Q: The target is ribonuclease Z from an Oscillospiraceae bacterium, with this sequence: MKMFICTDKNGGTAFADRRQSSDSAVRKKIFEITGGKPLYLNSYSAQQFEDKSGLIISEDFISNMHKGDFCFAENTCPDLSLFDELYIFNWNRNYPADKYFEPAPAFKRVKSEKFTGTSHDKITLTVYRREAK

The starting minibinder is: MMTKDEFIERVEKAGDSEEIKRLVKEFARGHGIEELKEAYADAFADMNIDPDFLRDSLEAFLRAVERQ

Folding the sequences together gives this model.
């Protein structure tokens, strides 16, 4: 399975179960990468999408996913053992945080790109792949 | 005393959440609560931050100040 997640520079993801930030350029990039495949996410995350077509909204979305499916995680951190690719959007600054994310050691960086956000000057996308099956 | 502009700049450049908390504590010692709320919101202006996130994080940092 494949996961999108947003972090600050220090790996922070949330405070009090709320996302740190959001950006329409990140949402656009997600759909470019999914290429029309469904995106699994909870209702909290779905609220930021104006057009909900192509979303599969479930509070227990991990249990409904199959190999090759995409999810977007914000205020929850799923078990990384289920995932073979990670798409990490870095805000390139720090926010208040009480939850943190980092890729497990089995994940290796395979590419990185920077793009201009609508609410952030620069956002860094880094893609990781699990080396072991 | 730290000015509002200095607070905003230092929060923008903060290296982690603990530094943001320390800056809030420092600013709160020299300023009123309404000025702190305004400065805190301004430090995250144009970042598309949920107002509830800003309120809850600031309240949590201020509770830590009271315990010290």
């Amino acid at each position: 399975m494949k996961m999108f997640i947003c972090t600050d520079k220090n790996g922070g993801t949330a405070f009090a179960d709320r996302r740190q930030s959001s950006d329409s350029a990140v949402r656009k990039k997600i759909f470019e990468i999914t290429g029309g495949k469904p995106l699994y996410l909870n209702s909290y995350s779905a609220q930021q999408f104006e057009d909900k077509s192509g979303l599969i909204i479930s509070e227990d979305f991990i249990s409904n996913m199959h190999k090759g499916d995409f999810c977007f995680a914000e205020n929850t951190c799923p078990d990384l053992s289920l995932f073979d690719e990670l798409y990490i959007f870095n805000w390139n600054r720090n926010y208040p945080a009480d939850k943190y994310f980092e890729p497990a050691p089995a994940f290796k960086r395979v590419k990185s790109e920077k793009f201009t956000g609508t609410s952030h000057d620069k956002i860094t996308l880094t893609v990781y792949r699990r080396e072991a099956k | 005393m730290m000015t509002k502009d200095e607070f905003i700049e230092r929060v923008e450049k903060a290296g982690d959440s603990e530094e943001i908390k320390r800056l809030v504590k420092e600013f709160a010692r020299g300023h009123g609560i309404e000025e702190l709320k305004e400065a805190y919101a301004d430090a995250f202006a144009d970042m598309n931050i949920d107002p509830d996130f800003l309120r809850d994080s600031l309240e949590a940092f201020l509770r830590a100040v009271e315990r010290q």

A: Nothing here is measured; the structures and all effects on binding are a model's predictions.

Q: What happens with the binder swaps D42E and M47E?

A: Together they are predicted to stabilize the complex, and both are carried forward. The binder's loop residue M47 lies against target Y95 and hydrogen bonds through its backbone to target S21. E47 keeps those contacts and adds a salt bridge to target R93, a hydrogen bond to Y95 and a backbone hydrogen bond to target H120. A carboxylate seems to suit these polar neighbors. Binder position 42, in helix 3, has no steady target contact either way, so E47 is the likelier cause, though the swaps are not separated.

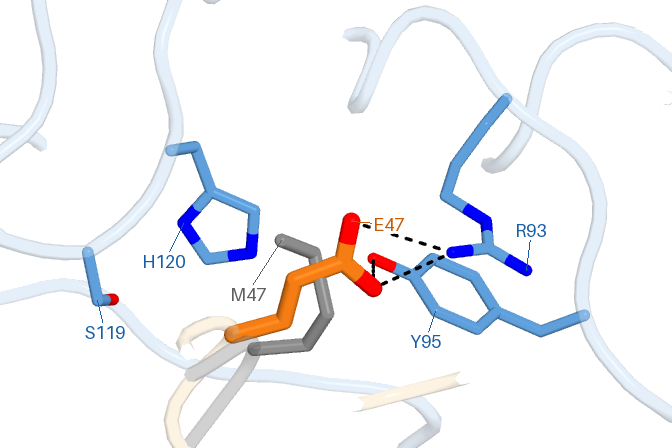
M47E beside target R93, Y95, S119 and H120, with the old side chain gray, the new one orange and target residues blue. The close-ups each come from a single predicted structure, whose polar contacts are dashed; a bond that most other predictions lack is treated as absent in the text.

Q: What about adding S17W, A43Y and R55Y?

A: This mutant is far less likely to bind, by the model, which cannot place it reliably. Beforehand, binder S17 in helix 2 nestles against target P96 and A97, the backbone of binder A43 bonds to target R93, and binder R55 sits near target R18. Large rings may not fit where small residues were, but no single swap can be blamed.

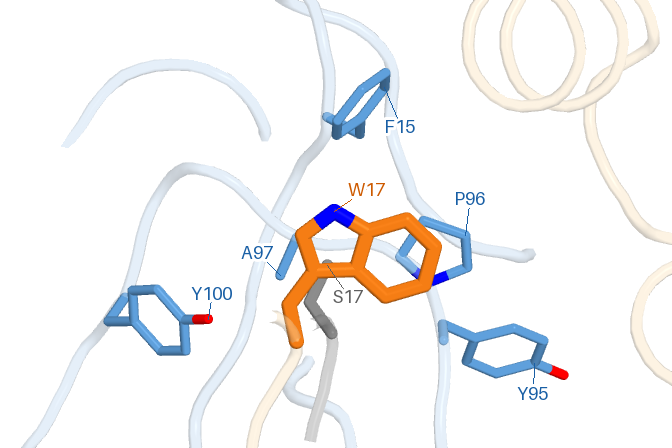
S17W with target F15, Y95, P96, A97 and Y100.

Q: And I20V with E47D?

A: The pair comes out far behind in the prediction, with no dependable binding arrangement. Each side chain loses a carbon. Binder I20 in helix 2 normally touches target Y95 and P96, while binder E47 reaches target R93 and Y95, so either replacement may fall short of its partners.

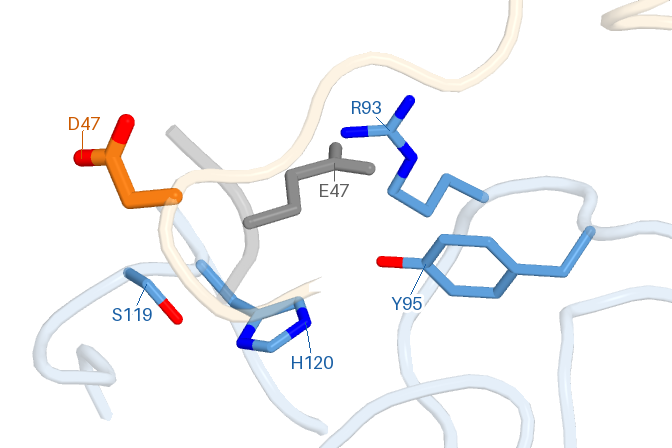
E47D with target R93, Y95, S119 and H120.

Q: How do E12R, N48G and I49V fare?

A: They are computed to be favorable, making this mutant the best design so far. In the binder's loop, N48 hydrogen bonds to target S22; G48 instead pairs backbone to backbone with S22 and also bonds to target S21. Glycine's flexibility may allow that fit. Binder V49 keeps isoleucine's contact with target Y95 but not with S21, and position 12 in helix 1 only grazes target R93 either way. Binder E47 loses some packing but retains its polar bonds. The credit belongs to the swaps as a group.

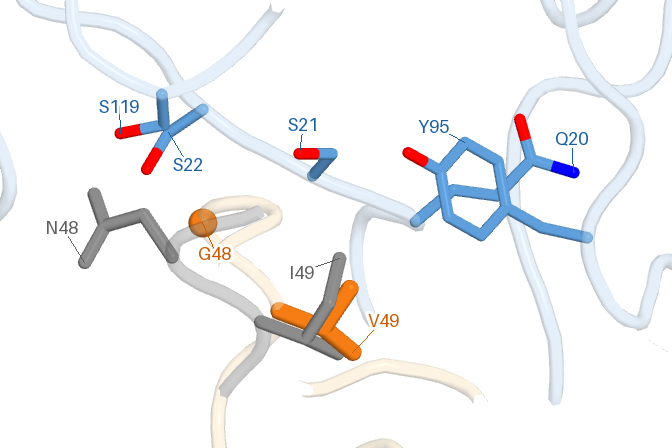
N48G and I49V with target Q20, S21, S22, Y95 and S119.

Q: From there, what do E47V, V49N and R55K do?

A: They are predicted to destabilize the complex greatly. Binder V47 touches target Y95 but lacks glutamate's salt bridge and hydrogen bonds, N49 loses hold of Y95, and G48 loses its backbone pairing with target S22. Binder K55 no longer puts a positive charge close to target R18, but any relief is apparently outweighed by the losses in the loop.

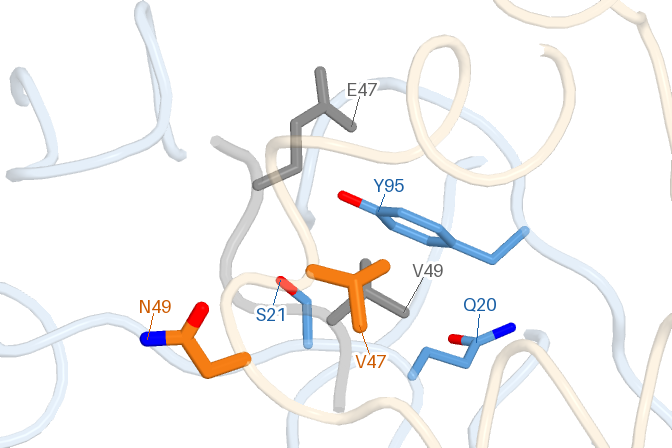
E47V and V49N with target Q20, S21 and Y95, the old binder laid onto the new pose.

Q: What about A43L alone?

A: That mutant is expected to be a much weaker binder. A43, in helix 3, hydrogen bonds through its backbone to target R93, which leucine merely brushes. Binder G15, I20 and F44 also lose contacts with target N94, Y95 and R93, respectively. The extra bulk probably disturbs how the binder seats against this target loop.

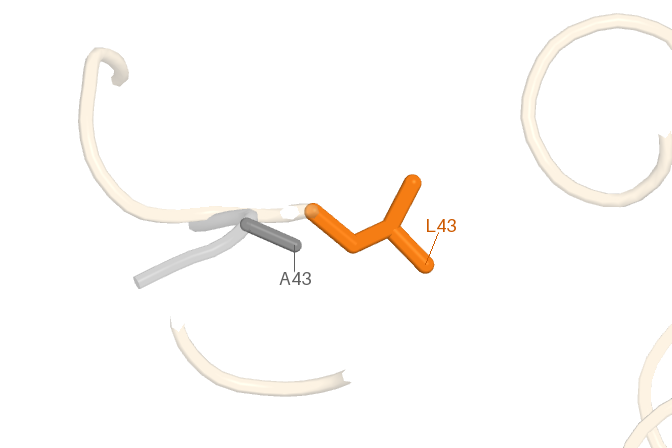
A43L, with no target residue close enough to draw.

Q: And D52E together with D56Q?

A: These are computed to be strongly unfavorable. Both aspartates in binder helix 4 form salt bridges with target R18, and neither replacement holds a steady contact. Binder S17 and E47 lose contacts too. Glutamine removes a charge, while glutamate keeps one at a longer reach, so both charge and placement may matter.

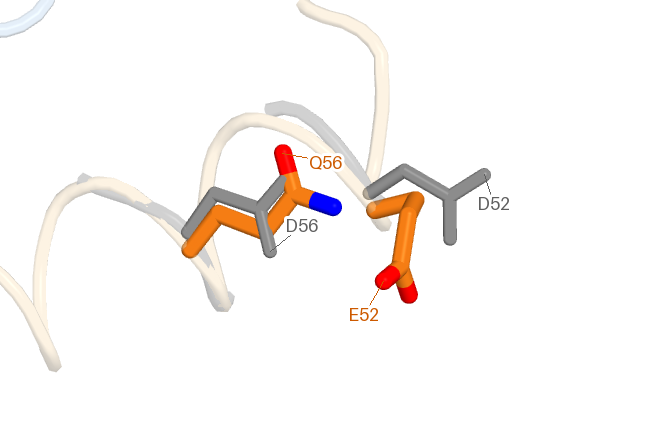
D52E and D56Q, the old binder laid onto the new pose, with no target residue near enough to draw.

Q: What comes of G15D, V49D and F53Y?

A: The mutant falls far behind in the prediction, and its pose shifts. Binder F53, in helix 4, sits among target F15, R18, R19, Q20 and P96; tyrosine instead hydrogen bonds to target R19 and Y44. Binder D49 loses target Y95, and loop residue D15 keeps glycine's backbone bond to target N94 but not to N10. Adding polar groups at two hydrophobic contacts is a plausible cause.

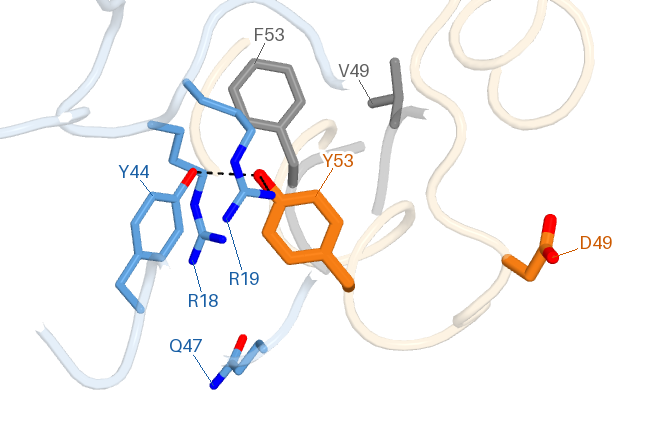
F53Y and V49D with target R18, R19, Y44 and Q47, the old binder laid onto the new pose.

Q: What does V65K do?

A: It comes out ahead in the prediction and joins the best design so far. Neither valine nor lysine at this helix 4 position steadily touches the target, so the contacts do not explain the gain.

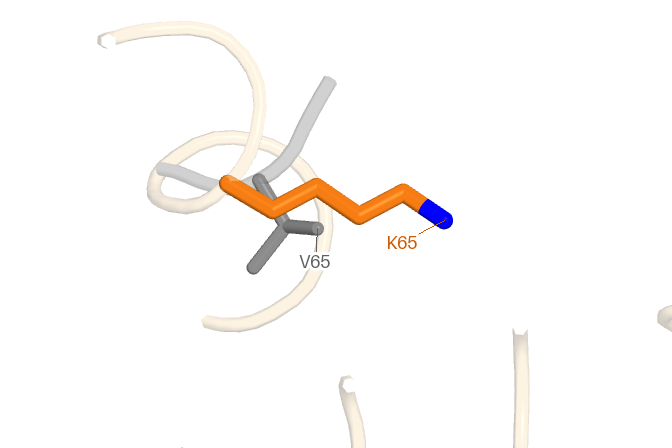
V65K, with no target residue close enough to draw.

Q: How about D46G?

A: Predicted binding is about the same, and the swap is not kept. This binder loop position only skims target S119 with either residue, suggesting that the aspartate contributes little.

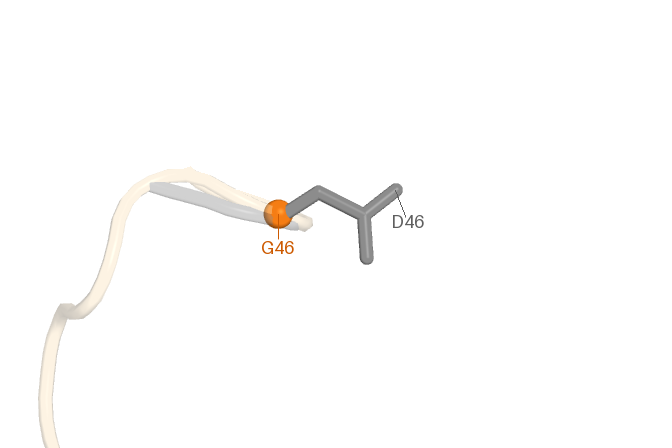
D46G, with no target residue within drawing range.

Q: And G32E?

A: By the model, this mutant is less likely to bind. The binder's loop position 32 has no steady target contact before or after. Elsewhere, binder G48 gains a backbone hydrogen bond to target S22, while binder D50 loses its salt bridge to target R19. The effect seems indirect, perhaps arising from a changed loop shape.

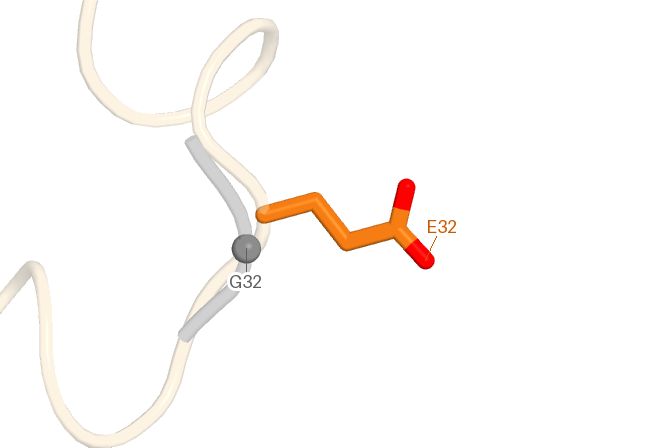
G32E, with no target residue near enough to show.

Q: What happens with K4R and K25I?

A: A far weaker binder is expected, and the model finds no convincing placement for it. These lysines, in binder helices 1 and 2, make no steady contact with the target, so the interface offers no explanation.

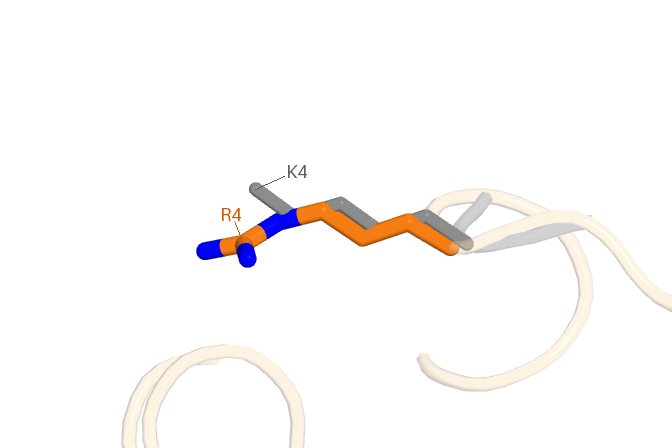
K4R, laid onto the earlier design's pose, with no target residue close enough to draw.

Q: What about R12E, F53Y and R55H?

A: The combination is computed to be highly unfavorable, leaving the bound structure uncertain. R12E restores the starting residue at the interface's edge, and R55H takes a positive charge away from target R18. Suspicion falls on F53Y, whose hydroxyl may not fit the site around target F15 and P96. Both mutants carrying it fare badly, though neither isolates it.

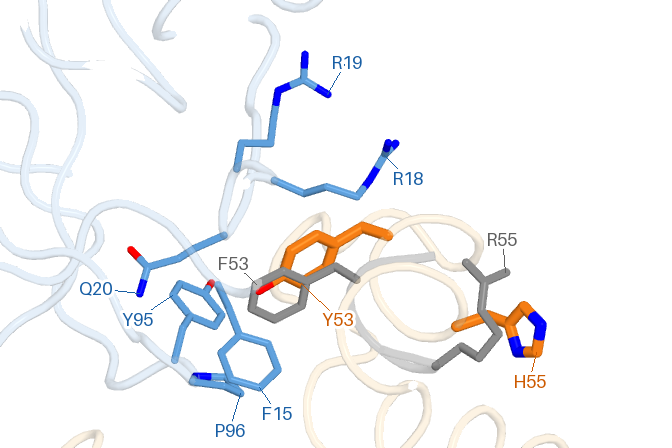
F53Y and R55H with target F15, R18, R19, Q20, Y95 and P96.

Q: And A43Y, F44M and V49D?

A: They are predicted to destabilize the complex severely, and no trustworthy pose emerges. Binder F44 in helix 3 rests against target R93, Y95 and P96, and methionine lacks its flat ring. The other swaps enlarge position 43, where leucine is already unfavorable, and put a charge where valine meets Y95. Any of these could contribute.

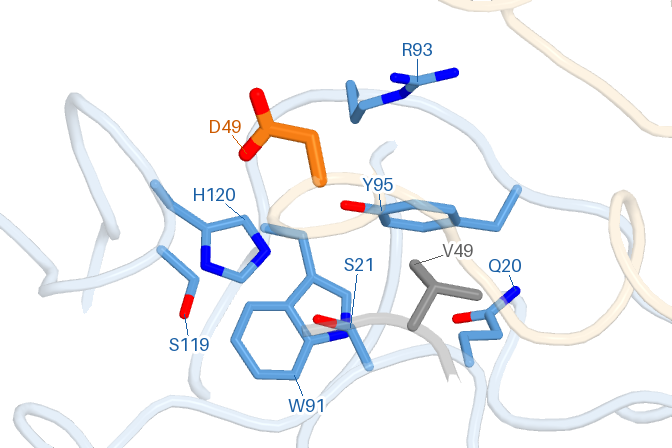
V49D, laid onto the earlier design's pose, with target Q20, S21, W91, R93, Y95, S119 and H120.

Q: How does S17V with D52Y compare?

A: It ends up far behind the best design so far in the prediction. Binder V17 still touches target P96 and A97 but, lacking a hydroxyl, loses the hydrogen bond to the A97 backbone. Binder Y52 lies against target R18 without the salt bridge. Binder E47 and G48 lose hydrogen bonds as well. Packing alone seems a poor substitute for these polar links.

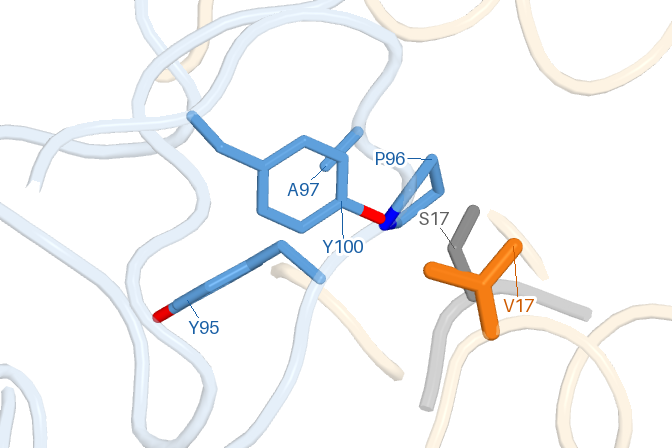
S17V with target Y95, P96, A97 and Y100.

Q: What about I20V and S57A?

A: Binding is much less likely, by the model, and the new contacts cannot be read with confidence. Binder I20 and helix 4 residue S57 both touch target P96, and S57 also meets target F15. Trimming them may loosen that fit. I20V again appears in a poor mutant, but again with another swap.

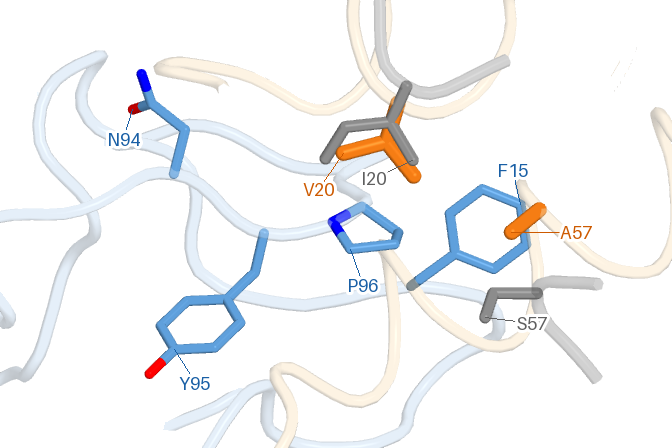
I20V and S57A, laid onto the earlier design's pose, with target F15, N94, Y95 and P96.

Q: And I33L?

A: The prediction is essentially unchanged, so I33 stays. The swap exchanges similar hydrophobic residues in binder helix 3, and neither has a lasting target contact.

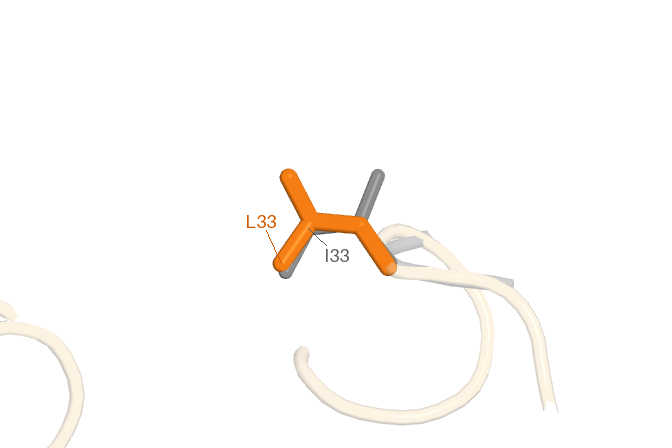
I33L, with no target residue near enough to draw.

Q: What do D16S and D46G do together?

A: They are computed to be roughly neutral and are not adopted. Before and after, binder loop position 16 lightly touches target N10 and N94, and position 46 grazes target S119. Binder V11 gains a backbone hydrogen bond to target R93, without evident benefit.

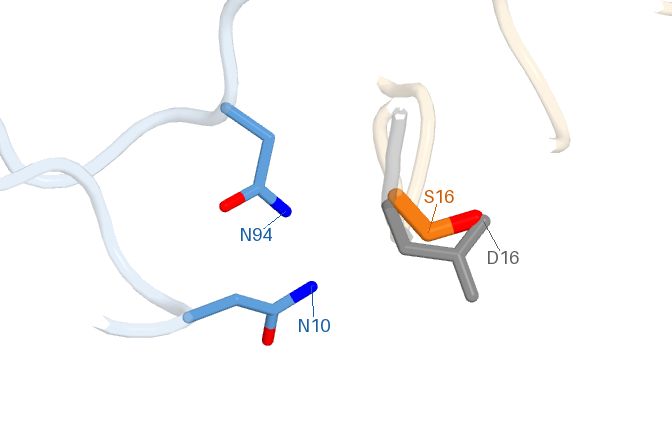
D16S with target N10 and N94.

Q: Which design is best overall?

A: The one carrying E12R, D42E, M47E, N48G, I49V and V65K. It is expected to be a far stronger binder than the starting design, and its interface is predicted with confidence.

Its sequence is: MMTKDEFIERVRKAGDSEEIKRLVKEFARGHGIEELKEAYAEAFADEGVDPDFLRDSLEAFLRAKERQ

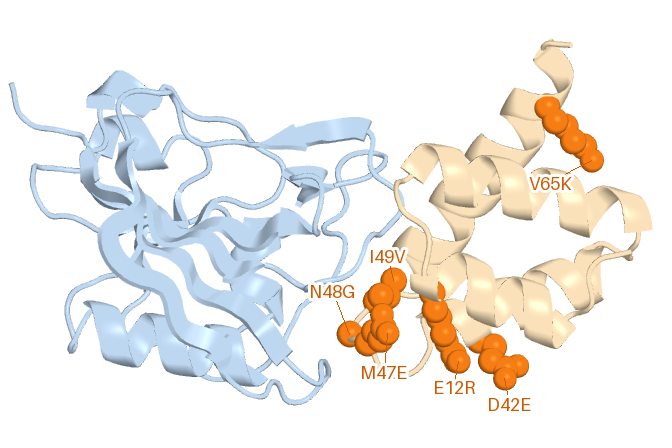
The whole final complex, with the target pale blue, the binder pale orange and side chains that differ from the start as orange spheres.

Q: What does this target want from a binder?

A: The predictions favor a hydrophobic center over target F15, Y95 and P96. The binder supplies it with aromatic F44, F53 and F61, aliphatic I20 and V49, and small S57 and A60.

Around that center, they favor precisely placed polar groups: glutamate at binder position 47 for target R93 and Y95, aspartates at 52 and 56 for target R18, aspartate at 50 for target R19, and serine at 17 for the backbone of target A97. Small binder residues provide backbone hydrogen bonds, from A14 and G15 to target N94, A43 to target R93, and G48 to target S22. Lysine at 65 is favored for reasons the contacts do not reveal.

The predictions argue most directly against bulk at binder position 43 and glutamate at 32. With less certainty, because those swaps come in groups, they also disfavor shortening I20 or E47, making position 49 polar, adding a hydroxyl to F53, and giving up the serine's hydrogen bond or the salt bridges to target R18.